A site that mixes greasy helical side chains with charged residues and exposed loop backbone poses an awkward problem: a binder must cover the nonpolar surface without leaving buried polar groups unpaired. Here that site belonged to a zinc finger CHC2-type domain-containing protein from a marine sediment metagenome, and the binder was a nanobody. All structures and binding effects below were predicted by a model, and none was observed in an experiment.

Target sequence: MLAMERSHEGRSTGASSAVYPPGEAPNGRGTERERQNMPGVDFSVLRREITMQQVLDLLDFQATSHSGDQLHGPCPVHGSTSAGSRVFSVNLSRGRYYCHKCESQGNQLELWSAVRDLPLYDAAVDLCGMLGREVPWIEQW

Starting nanobody: QVQLVESGGGLVQAEGSLRLSCLVSGDYSSNDIMGWYRQAPGKQREFVARILTETKINYADSVRGRFTISKDNSKKTLYLQMGSLQPEDTAVYYCRLTGPPEYWGQGTQVTVSS

In silico complex, binder last:
Amino acid sequence: MLAMERSHEGRSTGASSAVYPPGEAPNGRGTERERQNMPGVDFSVLRREITMQQVLDLLDFQATSHSGDQLHGPCPVHGSTSAGSRVFSVNLSRGRYYCHKCESQGNQLELWSAVRDLPLYDAAVDLCGMLGREVPWIEQW
Amino acid sequence: QVQLVESGGGLVQAEGSLRLSCLVSGDYSSNDIMGWYRQAPGKQREFVARILTETKINYADSVRGRFTISKDNSKKTLYLQMGSLQPEDTAVYYCRLTGPPEYWGQGTQVTVSS
């Protein structure tokens, strides 16, 4: 169990801010622990503090074109890496992506989940490890 | 701390093959994202291939079908098997490990003659 920073305030959005394990492995770079008693992850904190740009930088995304906050380029999910590919569309201000070929879509956490082939909980933990930051655990006690 | 050392470059005739190796030393996780890049004289460094997971590999379209990236975690070595080489594949090839921080090797020269 990692040391945790806790926040019980500021969670007011309609999207679930706590994600619990789907029955699979937990935190960090491949560490596994008891799944039934594992804490939730505060997704609202992660969506605010981890940007789409940071995820794209980890993936070495090379935009083919951009207009303001809208970027196009090769899809990192299905692996279109040709220099001229524009099938992957991402909006940095909204933090949303969509691929016109493989139809993958979502926010930056879901992008990481799709690229790394991890359930969303595990992807969030993995991404925190890749960025060198603490996982925002949620405990009930 | 991580160090990356490439090897296996050299002079080869067109349609020939080479295998590049990148030895990783220091703190290394088998889950780290690794890849190969190359830079021809007077050109920008370009992506060649990367391993995102054991089953997800990205290739640049210019090398798809001719190059194969792989790794051997027990030897801490990333490989690039290059086949059907052409003169336009001539470049310095770099190994990269993505993560905080990212690491690059010093590169290995590949020269393909007609």

Numbering ran sequentially along each chain, not by an antibody scheme. Initially the nanobody's CDR1 and CDR2 loops lay against target residues W112 to D117, while framework Y37 hydrogen-bonded to target D60. Every swap was in the nanobody, and each mutant was compared with the parent sequence, the best design up to then.

T55G with K56R, in CDR2, ranked far worse. T55 had only grazed target D117, but K56 had formed a salt bridge with it and hydrogen-bonded to the target's A114 backbone. The mutant could not be placed reliably, so a loop loosened by glycine and a poorly fitting arginine both remained possible causes.

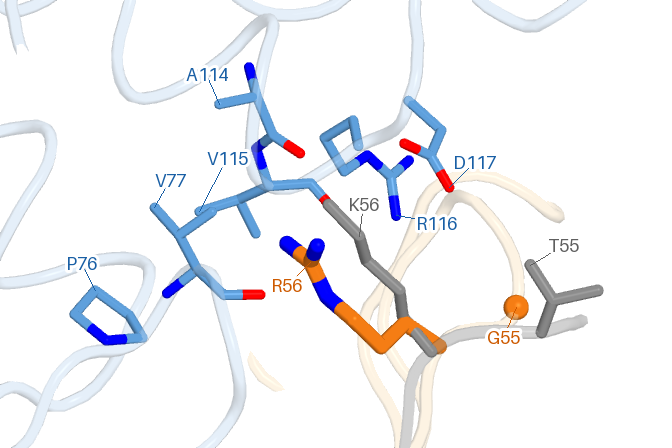
T55G and K56R overlaid on the parent pose near target V115, R116 and D117, with old side chains gray, new ones orange and target residues blue. The close-ups each come from a single predicted structure, whose polar contacts are dashed; the discussion ignores those that don't recur across predictions.

S29D, in CDR1, was predicted to diminish binding. S29 had made no lasting contact with the target, and the mutant had no dependable pose, leaving the cost of the added negative charge unexplained.

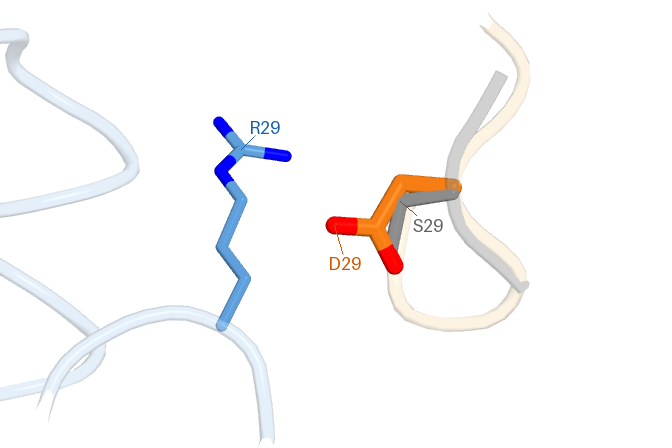
S29D overlaid on the parent pose, with target R29.

With D32Y in CDR1 and L52I and Y59W in CDR2, the modelled interface improved, and this mutant became the parent sequence. Position 32 had no steady contact before or after. Like leucine, I52 rested against target V115 and bonded through its backbone to target R116, while W59 lost the tyrosine's backbone hydrogen bond to target T81. These contacts neither explained the gain nor singled out a swap.

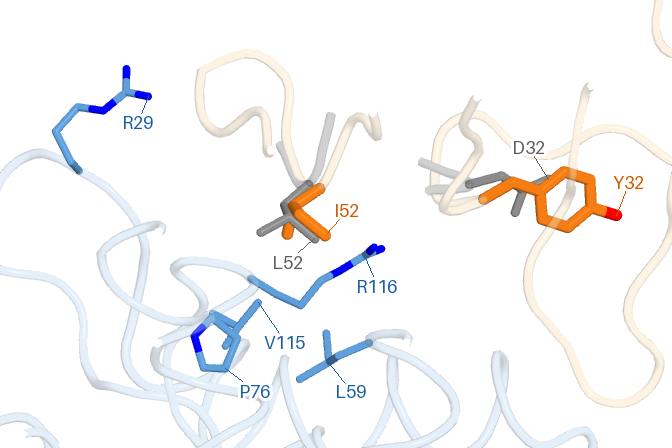
L52I and D32Y with target R29, L59, P76, V115 and R116.

I52Y ranked about the same and was not kept. The larger ring reached beyond target V115 to L59 and P76, and hydrogen-bonded to the L59 backbone. However, the backbone bond to target R116 disappeared, as did the packing of nanobody I33 against target R116 and M130, so gains and losses may have cancelled.

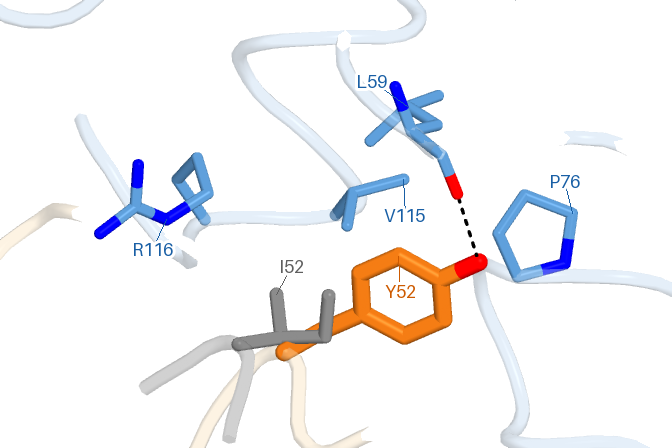
I52Y with target L59, P76, V115 and R116.

T98R, in CDR3, was predicted to boost binding and was carried forward. Threonine had simply leaned on target L58. Arginine kept that contact, adding a hydrogen bond to the target's D57 backbone and a salt bridge with its D60. A long aliphatic stem with a positive tip plausibly suited this leucine amid acidic residues.

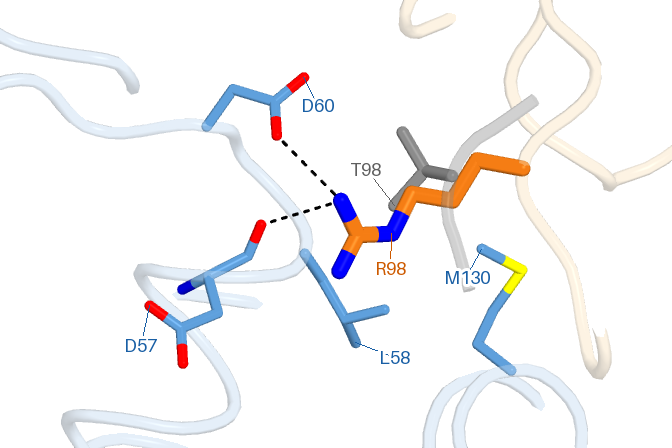
T98R with target D57, L58, D60 and M130.

The mutant combining Y32P, I52V and R98Y underperformed badly in silico. V52 preserved the isoleucine's contacts, and position 32 only brushed the target in either form. Y98 gave up the arginine's polar bonds and merely skimmed target L58, D60 and M130, while nanobody N31 lost its hydrogen bond to target D126. Either the lost charge or a proline-constrained CDR1 could have contributed.

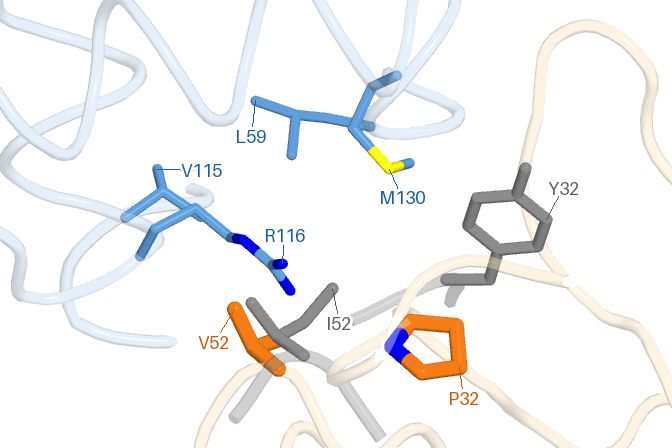
I52V and Y32P with target L59, V115, R116 and M130.

N31W, I33Y and R98W together made the nanobody far less likely to bind, by the model. N31 had hydrogen-bonded to target R116 and D126, I33 had lain against target M130, and R98 had engaged target D57, L58 and D60. No trustworthy pose emerged; the aromatic rings may have crowded the interface while removing polar partners.

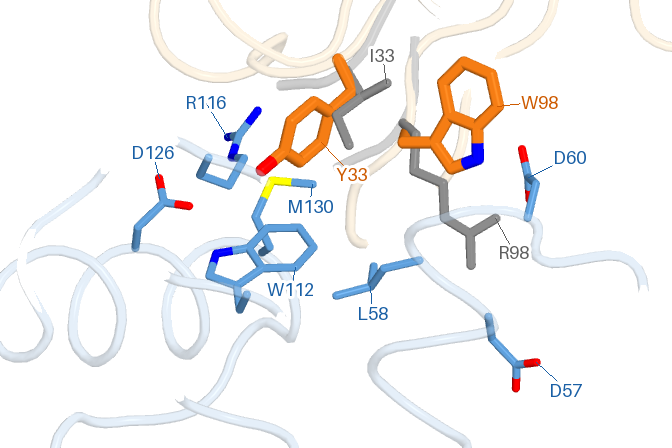
I33Y and R98W overlaid on the parent pose, with target L58, D60, W112 and M130.

R96N, R98K and G99W, all in CDR3, ranked far worse. Both arginines had formed salt bridges with target D60, and G99 had sat just within reach of target M130. The model could not settle on a placement, so weaker charge pairing and bulk at the glycine were only candidate explanations.

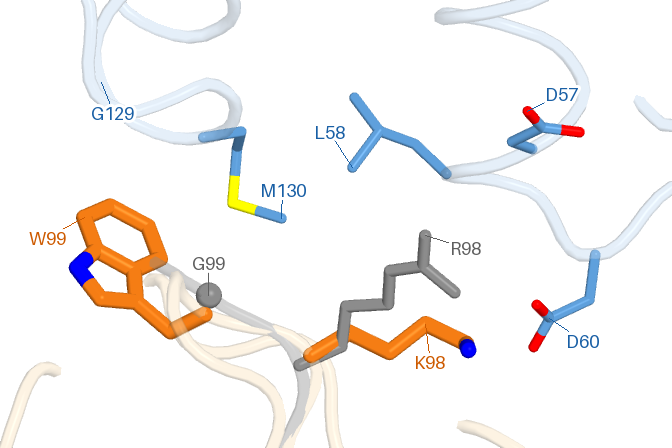
R98K and G99W overlaid on the parent pose, with target D57, L58, D60 and M130.

With I33L, in CDR1, the modelled interface deteriorated sharply. Leucine met target M130 as isoleucine had, and the shifts elsewhere, including nanobody D61 no longer nestling against target S82, did not account for so large a drop. Isoleucine's branching near the backbone may have helped shape the loop.

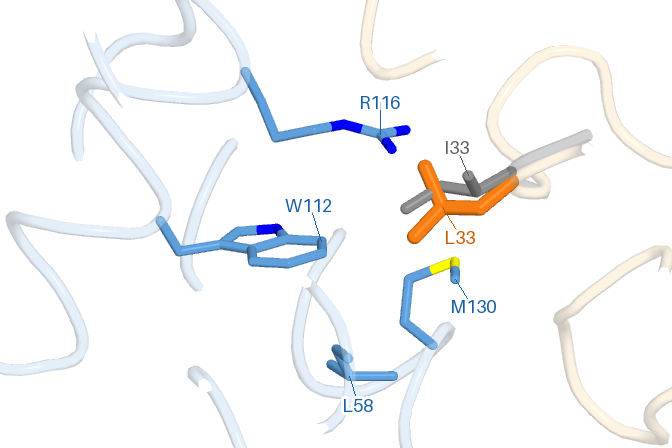
I33L with target L58, W112, R116 and M130.

Y32L, one residue away, was predicted to diminish binding greatly. Leucine settled against target M130, which tyrosine had only grazed. Closer contact thus accompanied a poorer design, for reasons the contacts did not reveal.

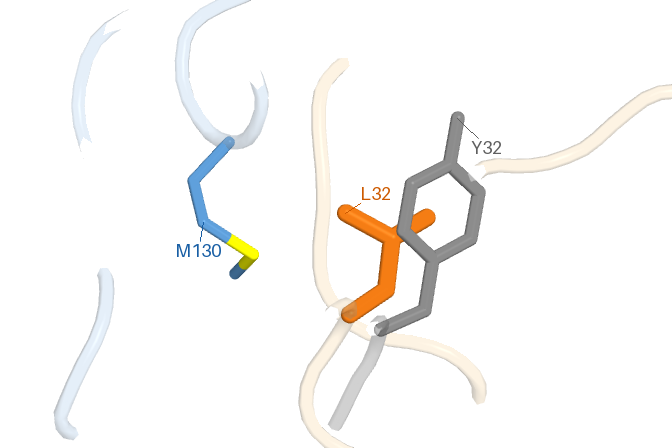
Y32L with target M130.

G99S, in CDR3, underperformed in silico. Both residues made only glancing contact with target M130, but nanobody I52 came away from target V115. Glycine permits backbone shapes that other residues resist, so replacing it may have altered how the nanobody sat.

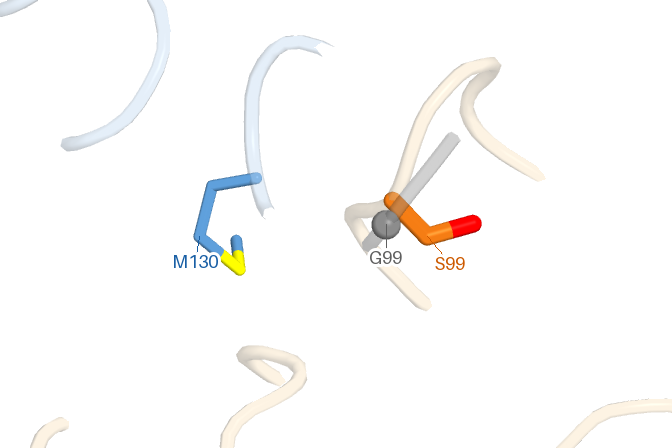
G99S with target M130.

I52Y with T53S, in CDR2, outperformed the parent sequence in silico and replaced it. Y52 again covered target L59, P76 and V115 and hydrogen-bonded to the L59 backbone, now keeping its backbone bond to target R116. S53 lay against R116 as threonine had. Nanobody T55 and N58 gained hydrogen bonds to target D117 and the P76 backbone, respectively, while nanobody K56 traded bonds to the target backbone for packing against V77. The smaller serine may have made room for the tyrosine, but T98R had also arrived since I52Y was tried alone, so the credit stayed uncertain.

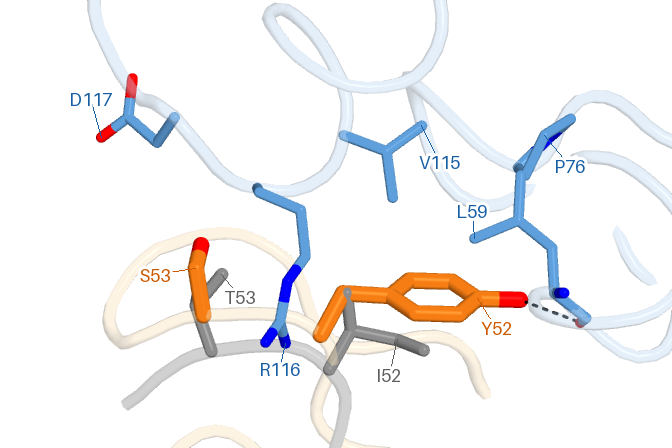
I52Y and T53S with target L59, P76, V115, R116 and D117.

Y52I, K56R and W59Y together ranked far worse. I52 lacked the tyrosine's contact with target P76 and its hydrogen bond to target L59, and nanobody R50 and N58 lost their bonds to the target backbone. R56 gained hydrogen bonds to the backbone of target V77 and A114, apparently too little compensation. Position 59 stayed out of steady contact.

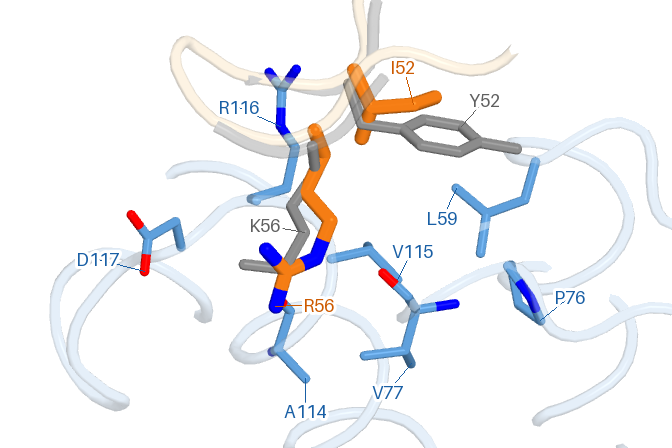
K56R and Y52I with target L59, P76, V77, A114 and V115.

R50K in CDR2 with R96Y in CDR3 left the nanobody much less likely to bind, by the model. Both arginines had formed salt bridges with target D60. Their replacements still touched it and hydrogen-bonded to it, but without ion pairing, which suggested that charge mattered there. Nanobody I33, S53 and T55 also lost contacts.

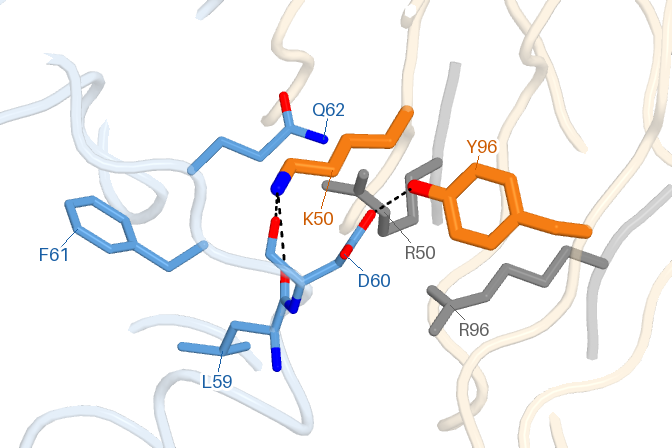
R50K and R96Y with target L59, D60, F61 and Q62.

P101K, in CDR3, ranked better and entered the parent sequence. Neither residue contacted the target consistently, and nanobody R96 even lost its salt bridge with target D60. The contacts offered no explanation, though loop flexibility or overall charge may have played a part.

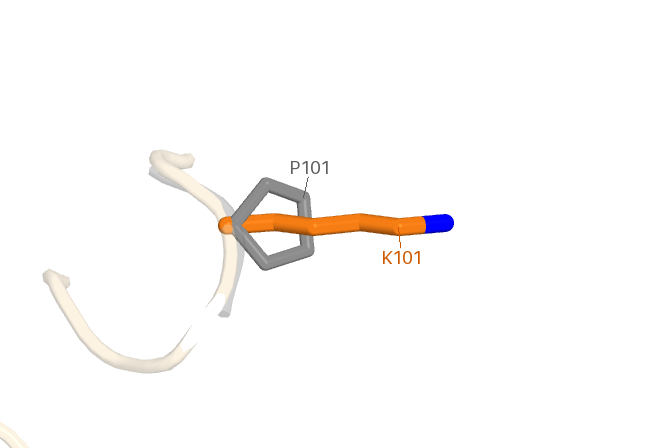
P101K, with no target residue near enough to draw.

With R50K and N58D in CDR2 and P100A in CDR3, the modelled interface deteriorated greatly. K50 kept the hydrogen bond to the target's L59 backbone but lost the packing and salt bridge with its D60. D58 let go of the target's P76 backbone, and A100 exchanged packing against target M130 and G132 for a backbone-to-backbone bond with M130. The damage could not be assigned to one swap.

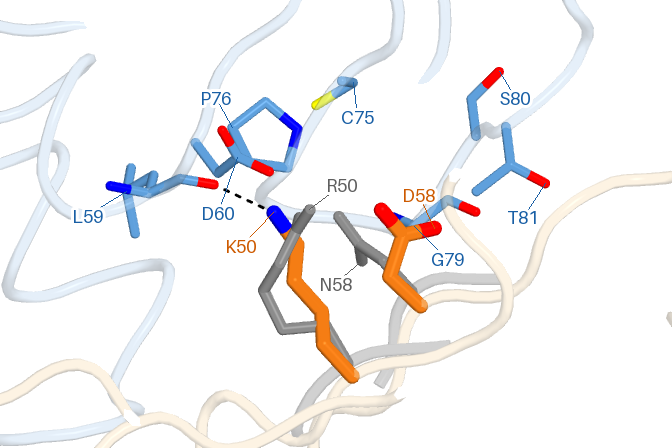
N58D and R50K with target L59, D60, P76, G79, S80 and T81.

The best design was the P101K mutant, which carried D32Y, L52Y, T53S, Y59W, T98R and P101K relative to the start. It ranked far better than the starting nanobody, and its interface was predicted with confidence.

Final nanobody: QVQLVESGGGLVQAEGSLRLSCLVSGDYSSNYIMGWYRQAPGKQREFVARIYSETKINWADSVRGRFTISKDNSKKTLYLQMGSLQPEDTAVYYCRLRGPKEYWGQGTQVTVSS

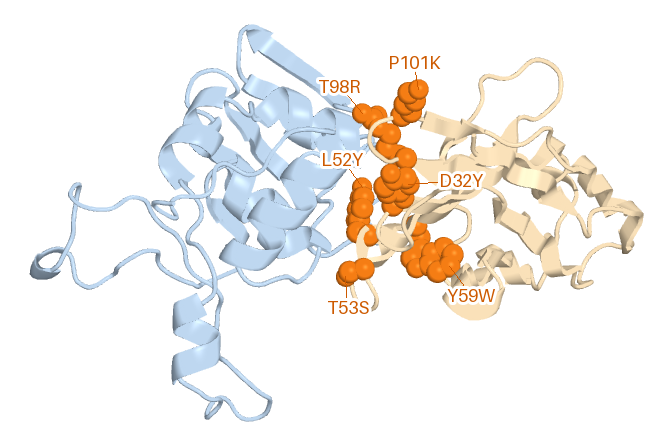
The final complex, with the target pale blue, the nanobody pale orange and side chains that differ from the start as orange spheres.

For this target, the predictions favored nonpolar packing bordered by positive charge. In CDR2 that meant tyrosine at 52, alongside serine at 53, covering target L59, P76 and V115, with R50 paired to target D60, K56 to target D117, and N58 bonded to the target's P76 backbone. In CDR1, polar N31 reached target R116 and D126, while Y32 and I33 joined P100 of CDR3 around target M130. Arginine was preferred to threonine at 98, although only its packing against target L58 persisted in the final model, and lysine to proline at 101, without direct contact.

The predictions disfavored leucine at 32 or 33, aspartate at 29 and serine at 99. They also went against combinations that put bulky aromatics at 31, 33, 98 or 99, or that exchanged arginine and lysine at 50, 56 or 98, though those swaps were never isolated. Chemical similarity and added contacts were both unreliable guides to predicted binding.